Mutating a minibinder against L-ribulose-5-phosphate 4-epimerase

How does a small helical protein grip a surface that mixes nonpolar side chains with exposed backbone and charged groups? Covering nonpolar atoms helps, but polar groups stripped of water need new partners. This site on L-ribulose-5-phosphate 4-epimerase, from the Terrabacteria group, poses that problem to a 64-residue minibinder.

Target sequence: MWEAEKAKVLQAALEIKKNGLVSLSGGNVSMRVGEDRYLVTPSGMLYENMTPEDVCVIDGQGRLVEGTRKPSSDASALLYMFDHMPKIHAIIHTHQPWATAAGFDTDELPEFLVTVIDACHAPVKVAPFTPSSAIGMGVLATEYAGDALAVILKHHGVLAYGANLDEALFSAIYLEEAAKTYVLARAMGCGIPQLDPALIAQEKAGWQTYGQ

Starting binder: SEILEEALDVLKEMADLFKNGDKGDPEKFNELYAEFQDLAENMSIPDQIFAYEALAAVLRARRQ

Co-folded model of the target and the binder:
């Protein structure tokens, strides 16, 4: 069931790997489908070796409903986020190095670039460390989400999310580009000048007239 | 549960640390946070959710 959605999940997983946001079998991709049904990538498989049939179907309790593979070990954290952030329908977890590095320098990546404003929607906060696979990762990601479409996980990586898989993917990719710019500017000894809040508001007001 | 009560006591100590606001004691915070995580990993899933939600509330209050 959900063959088209499973293919989209796999395609997003290949795209995050293509963009260097994960290595080997790192990270995961998940999305809401149907009533009390979620797609999630399997644990410990290389994305290049997957077919859409390897994408797991789980319920809101984390039980495998369809498929033969073991779901991502992050499933409990991801399900917590889906339950407590009802507007999000997709979550992408990465180990992207530039965003993770920026999270050592600041507690919040500001809206200092048009791409952060348009792709992440708000400043991206840094959540405190939790053990991997712990439900606490989902709890703290929810707490630090604010109005953004991503959160940096101290000592770990990123959770990016959105109303659909494309929005989550764009947030992850553009966060990495912005974080690289941030780190490079900091390494050159530049400050990170803040954009005027009126200019940020003007950029956000333009969303109503753009896009499909 | 007794493990949950211990974790809540750690959170109270953490909240007291934040009352001093300026420069808090990051070494003490790290010790309390590690103690909290060790306690939480020995809890049931419902108790872990409760404990982490309580932690989130403490961290939110610090930021206000």
């Amino acid at each position: 069931m959900w063959e088209a959605e499973k293919a989209k999940v796999l395609q997003a997983a290949l795209e995050i790997k293509k963009n260097g946001l994960v290595s080997l079998s790192g990270g995961n991709v998940s999305m809401r489908v149907g009533e009390d049904r979620y797609l999630v990538t399997p644990s410990g498989m290389l994305y290049e070796n997957m077919t859409p049939e390897d994408v797991c179907v789980i319920d809101g309790q984390g039980r495998l409903v369809e498929g033969t593979r073991k779901p991502s070990s992050d499933a409990s954290a991801l399900l917590y986020m889906f339950d407590h952030m009802p507007k999000i329908h997709a979550i992408i977890h990465t180990h992207q190095p530039w965003a993770t590095a920026a999270g050592f320098d600041t507690d919040e990546l500001p809206e200092f670039l048009v791409t952060v404003i348009d792709a992440c929607h708000a400043p991206v906060k840094v959540a405190p460390f939790t053990p991997s696979s712990a439900i606490g990762m989902g709890v703290l990601a929810t707490e630090y989400a604010g109005d953004a479409l991503a959160v940096i996980l101290k000592h770990h990586g990123v959770l990016a999310y959105g109303a659909n898989l494309d929005e989550a993917l764009f947030s992850a990719i553009y966060l990495e580009e912005a974080a690289k710019t941030y780190v490079l500017a900091r390494a050159m000894g530049c400050g990170i000048p803040q954009l005027d809040p009126a200019l940020i508001a003007q950029e956000k007001a333009g969303w109503q007239t753009y896009g499909q | 549960s007794e493990i949950l009560e211990e974790a809540l006591d750690v959170l109270k100590e953490m909240a007291d640390l934040f009352k001093n606001g300026d420069k808090g004691d990051p070494e003490k915070f790290n010790e309390l946070y590690a103690e909290f995580q060790d306690l939480a990993e020995n809890m049931s899933i419902p108790d872990q959710i409760f404990a982490y939600e309580a932690l989130a509330a403490v961290l939110r209050a610090r930021r206000q």

All structures and binding outcomes here are computed predictions, with nothing measured experimentally. Mutations always belong to the binder. Each mutant is made from and compared with the incumbent, the best design so far, which is initially the starting binder.

1. In binder helix 3, Q48 rests against target I135, Y52 against target G136 and V139, and A56 against target E143. What does Q48W/Y52W/A56Y do? Result: The modelled interaction gets much weaker, and the incumbent stays. No reliable bound arrangement emerges. Three enlarged side chains may crowd this face of the helix, though none can be blamed individually.

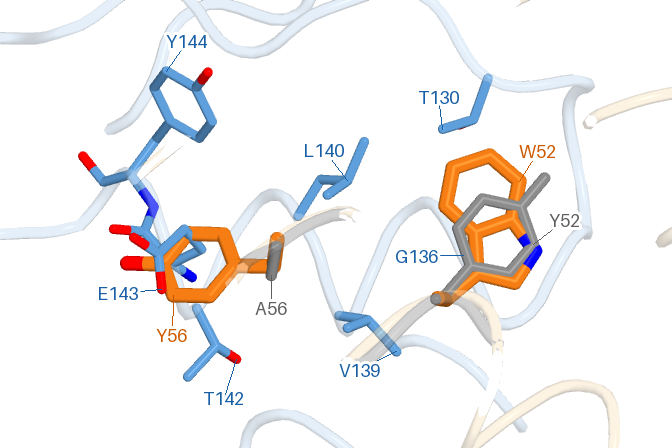
Y52W and A56Y overlaid on the incumbent's pose near target G136, V139 and E143, with old side chains gray, new ones orange and target residues blue. Throughout, dashed lines are the polar contacts of just the one model drawn; the text follows the consensus of the predictions, so the two can differ.

2. Binder Y52 covers target G136 and V139, while binder R63 forms a salt bridge with target E143, hydrogen-bonds to and leans on target Y144, and lies near the like-charged target K125. How does Y52F/R63K fare? Result: It is computed to be strongly unfavorable and is dropped. F52 keeps the ring's contacts, but K63 has no stable partner. Losing arginine's broad, hydrogen-bonding guanidinium group is a likely cause, although the missing tyrosine hydroxyl may also matter.

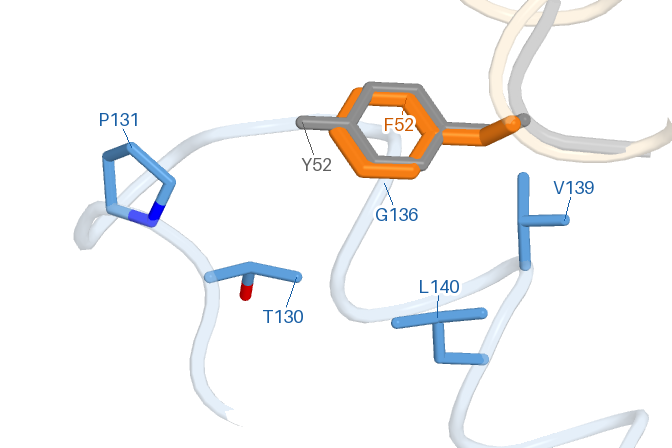
Y52F beside target G136, V139 and L140.

3. Q37, in binder helix 2, hydrogen-bonds to the backbone of target F129, and binder Y52 meets target G136 and V139. What follows from Q37L/Y52L? Result: The pair is computed to be highly unfavorable and is discarded, its placement uncertain. Leucine supplies neither an amide nor a flat ring, but this mutant cannot show which loss matters.

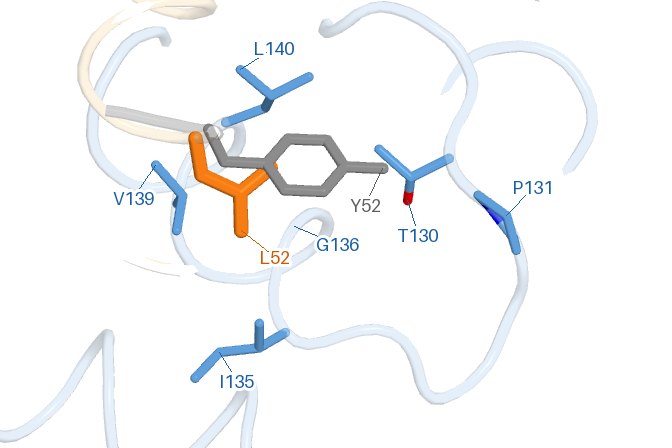
Y52L overlaid on the incumbent's pose near target G136, V139 and L140.

4. Binder L59, in helix 3, only grazes target P128, L140 and Y144, while binder Y52 lies over target G136 and V139. Does Y52E/L59W help or hurt? Result: The modelled interaction gets far weaker, with no dependable pose, so the incumbent stands. A carboxylate is probably costly on this nonpolar patch, and tryptophan may not fit.

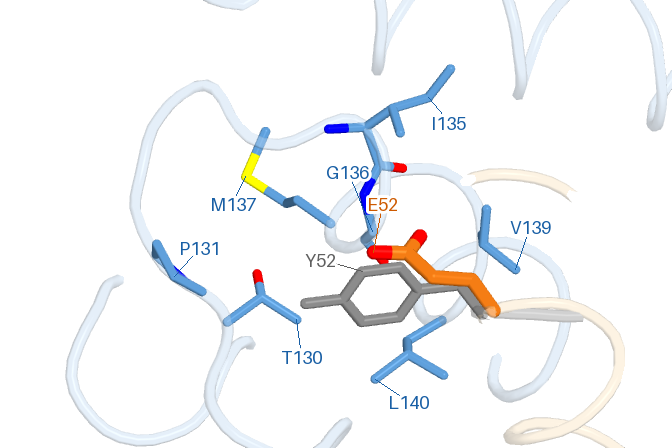
Y52E overlaid on the incumbent's pose near target I135, G136 and V139.

5. Y33, in binder helix 2, sits against target P128 and hydrogen-bonds to the backbone of target F129. R60, in binder helix 3, lies along target E143 in a salt bridge. What does Y33M/R60Y bring? Result: This mutant is computed to be very unfavorable and is set aside. M33 makes no lasting contact, Y60 only brushes target E143, and binder E53 stops resting on target Y80. Removing polar links from both helices plausibly loosens the whole interface.

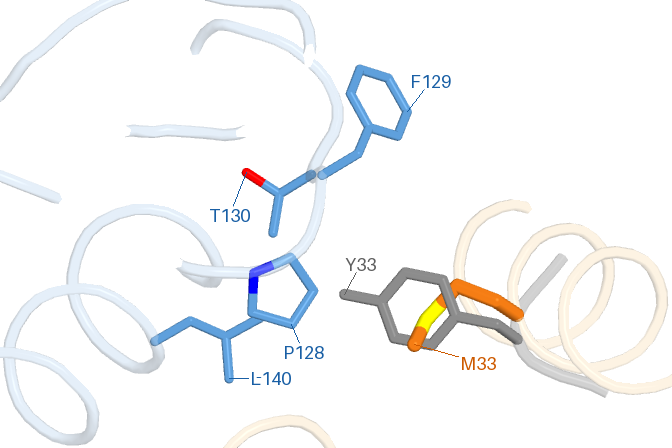
Y33M beside target P128 and F129.

6. Binder Q48 contacts target I135, and E53, in binder helix 3, both touches and hydrogen-bonds to target Y80. How does Q48L/E53M compare? Result: The modelled interaction is much weaker, and neither mutation is kept. The binder cannot be placed with confidence. The new side chains are similar in size to the old, so lost polarity is a reasonable suspect.

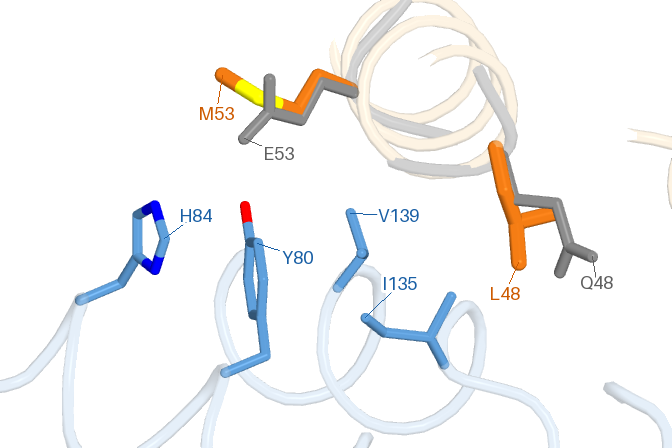
E53M and Q48L overlaid on the incumbent's pose near target Y80, H84 and I135.

7. I45, in binder helix 3, lightly touches target I135, while binder E53 hydrogen-bonds to target Y80. What happens with I45F/E53F? Result: It is computed to be strongly unfavorable, leaving the incumbent in place and giving no trustworthy pose. Like methionine, phenylalanine cannot replace the glutamate's hydrogen bond, which may link this loss to the previous one, though both involve a second mutation.

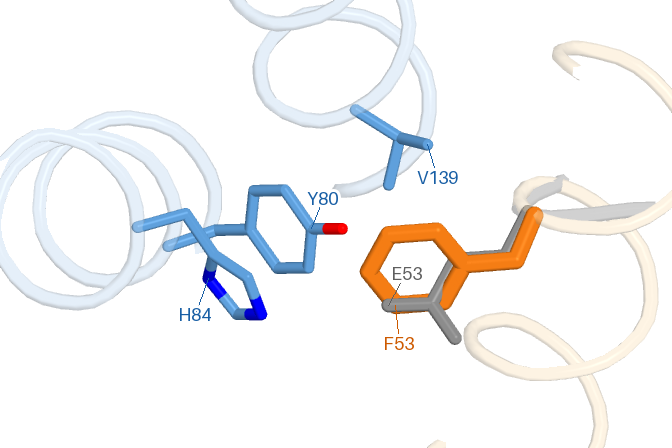
E53F overlaid on the incumbent's pose near target Y80, H84 and V139.

8. In binder helix 3, I49 presses on target I135 and A56 on target E143. What is the effect of I49A/A56V? Result: The modelled interaction gets stronger, and this mutant becomes the incumbent. A49 skims target Y80, I135 and V139, while V56 retains the contact with target E143. Less bulk at one position and slightly more at the other may seat the helix better, but their contributions cannot be separated.

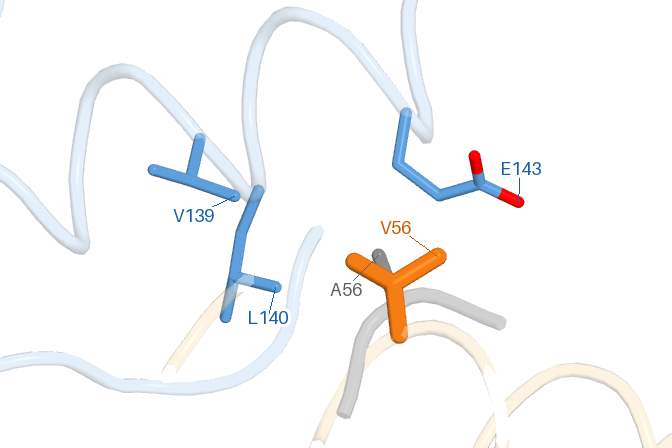
A56V beside target V139, L140 and E143.

9. Binder Q48 lies against target I135, and binder R60 pairs with target E143. How does Q48F/R60H perform? Result: The combination is computed to be highly unfavorable and is dropped, with no clear bound geometry. Histidine is shorter than arginine and mostly neutral, so it probably forfeits the salt bridge, as tyrosine does. F48 could add its own penalty.

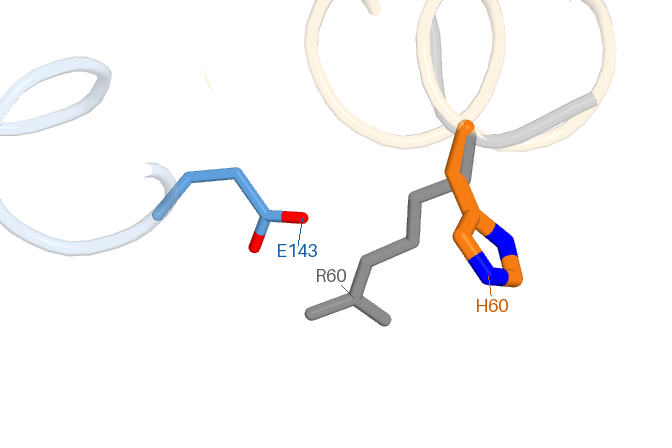
R60H overlaid on the incumbent's pose near target E143.

10. Binder Y33 engages target P128 and the F129 backbone, while binder A49 just reaches target Y80, I135 and V139. What comes of Y33V/A49W? Result: The modelled interaction weakens sharply, and the incumbent remains. The pose is too uncertain to read. Valine lacks tyrosine's reach and hydroxyl, and tryptophan may overfill the space around position 49.

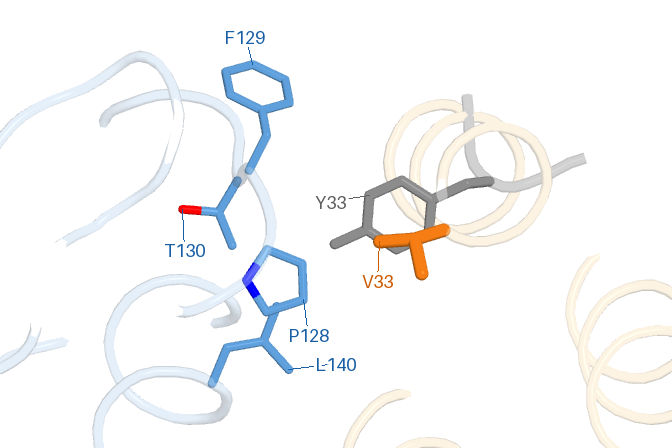
Y33V with target P128, F129 and L140.

11. Binder I45 grazes target S76 and I135, binder Q48 rests on target I135, and binder L59 brushes target P128, L140 and Y144. Where does I45V/Q48H/L59P lead? Result: It is computed to be very unfavorable and is discarded, lacking a settled pose. Proline may distort helix 3 between binder V56 and R60, although the other mutations could contribute.

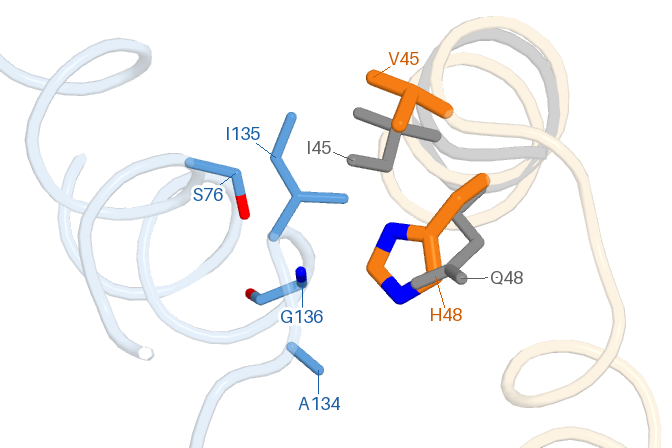
Q48H and I45V overlaid on the incumbent's pose near target S76, I135 and G136.

12. Binder I45 has only glancing contact with target S76 and I135, whereas binder R63 links target E143 and Y144. What does I45M/R63W change? Result: The modelled interaction gets much weaker, so the incumbent holds. M45 settles against target S76 and I135, and binder A49 against target I135, but W63 finds no steady partner. The added packing apparently cannot repay the loss of arginine's interactions, echoing the mutant containing R63K.

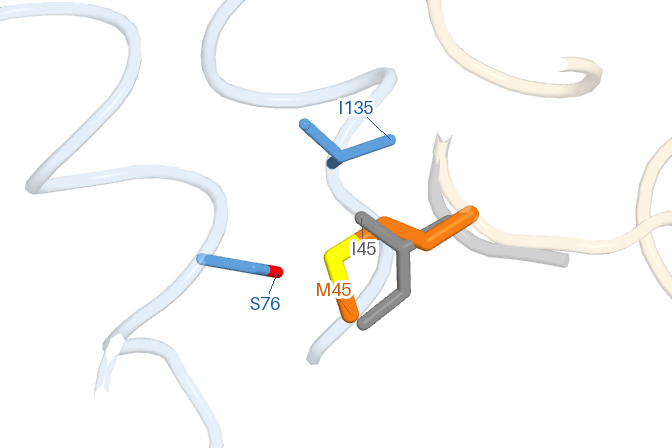
I45M beside target S76 and I135.

13. Binder I45 skims target S76 and I135, and A57, also in binder helix 3, has no regular target contact. How does I45D/A57P turn out? Result: The pair is computed to be favorable and is carried forward. D45 and binder A49 now rest on target I135, and binder Q48 gains hydrogen bonds to the backbone of target I135 and G136. P57 stays out of contact. Aspartate often suits the start of a helix and proline can bend one, so either might subtly reposition helix 3.

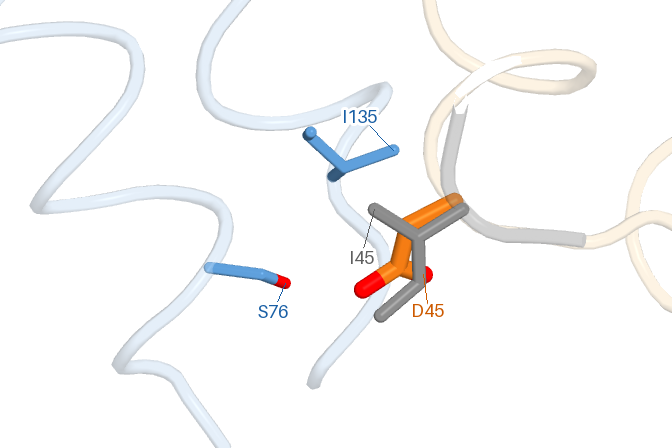
I45D beside target S76 and I135.

14. G24 lies in a binder loop without stable target contact, and binder Q37 hydrogen-bonds to the backbone of target F129. What does G24K/Q37L do? Result: The modelled interaction is essentially unchanged, and the incumbent is retained. K24 finds no partner, while L37 leans on target F129. Nonpolar contact may roughly offset the lost hydrogen bond.

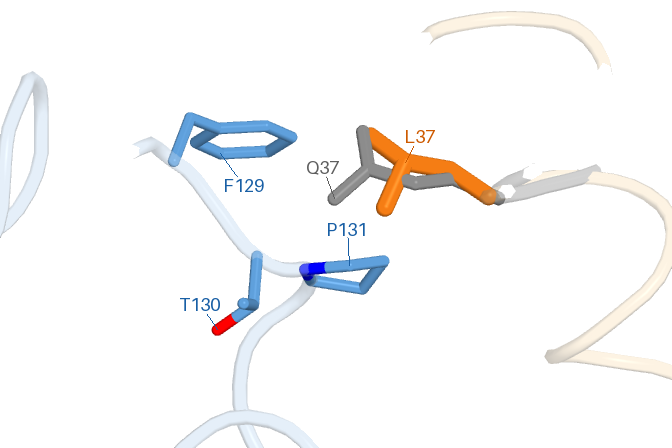
Q37L beside target F129, T130 and P131.

15. Neither binder loop residue G24 nor A61, in binder helix 3, consistently touches the target. How does G24K/A61V fare? Result: It is computed to be about neutral and is not adopted. Neither new side chain engages the target, which probably explains the lack of effect.

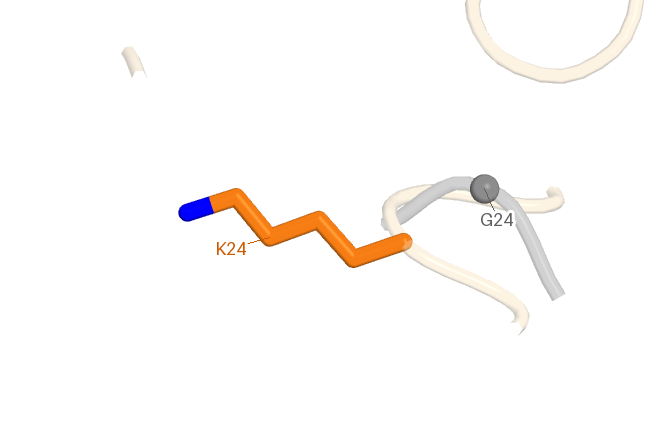
G24K, with no target residue near enough to draw.

16. L11 and K12, in binder helix 1, make no lasting target contact, while binder Q37 bonds to the backbone of target F129. What follows from L11V/K12D/Q37L? Result: The modelled interaction gets stronger, making this the incumbent. L37 again lies against target F129, and binder A49 now presses on target Y80, while V11 and D12 remain outside the interface. Since Q37L is neutral alongside G24K, the helix 1 mutations may help indirectly, but the contacts do not show how.

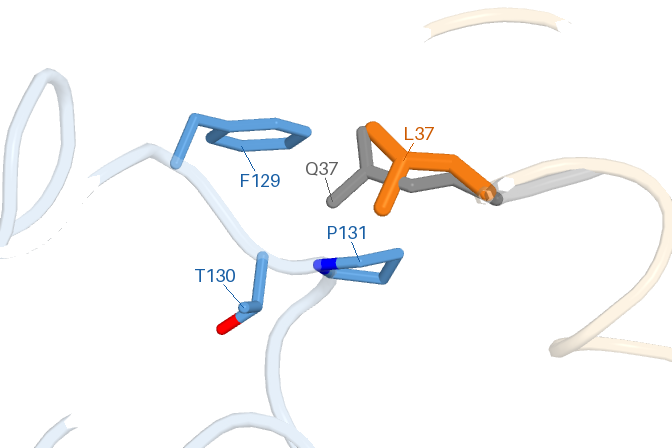
Q37L near target F129, T130 and P131.

17. Binder Y33 covers target P128 and hydrogen-bonds to the backbone of target F129, a residue that binder L37 also touches. What is the effect of Y33L/L37N? Result: It is computed to be unfavorable and is not kept. N37 hydrogen-bonds to the backbone of target F129 and meets target P131, but L33 scarcely reaches target P128, and binder A49 loses its packing with target Y80. The new contacts seemingly fail to make up for the missing tyrosine.

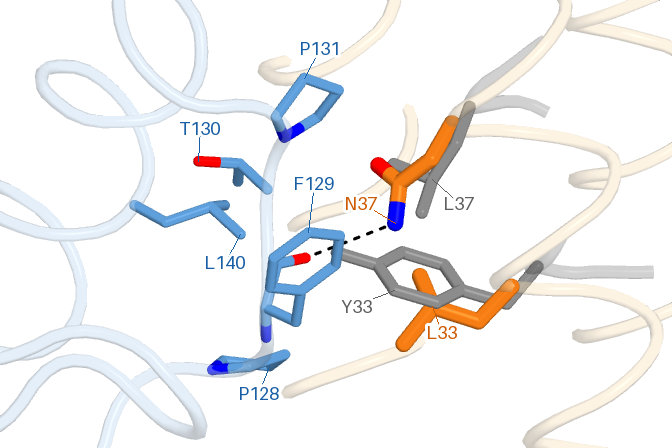
L37N and Y33L beside target P128, F129 and P131.

The best design overall is mutant 16, which carries L11V/K12D/Q37L/I45D/I49A/A56V/A57P. Its modelled interaction is far stronger than the starting binder's, and its interface is predicted with confidence.

Final binder: SEILEEALDVVDEMADLFKNGDKGDPEKFNELYAEFLDLAENMSDPDQAFAYEALVPVLRARRQ

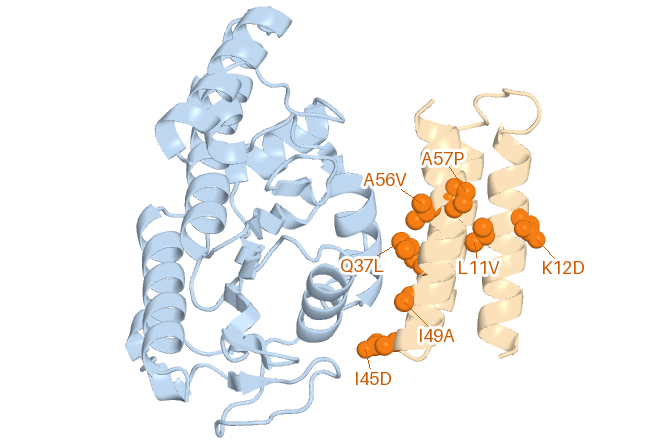
The final complex, with the target pale blue, the binder pale orange and side chains that differ from the start as orange spheres.

What does this target want from a binder? The predictions favor a nonpolar center bordered by specific polar links. Binder Y52 spreads over target T130, G136, V139 and L140, while binder L59 meets target P128 and L140. Around them, the favored side chains are tyrosine at 33 for target P128 and the F129 backbone, glutamine at 48 for the target I135 and G136 backbone, and glutamate at 53 for target Y80. Arginines at 60 and 63 pair with target E143, the latter also reaching target Y144.

Compact side chains appear to suit binder positions 45, 49 and 56, here aspartate, alanine and valine. Position 37 accepts glutamine or leucine against target F129, and nearby binder E41 rests on target P131. Because mutations come in groups, these single-position preferences are inferences. The predictions argue against adding large aromatics along the contact face of helix 3, placing proline at 59 (though it is tolerated at 57), or replacing binder Y33, Q48, Y52, E53, R60 or R63.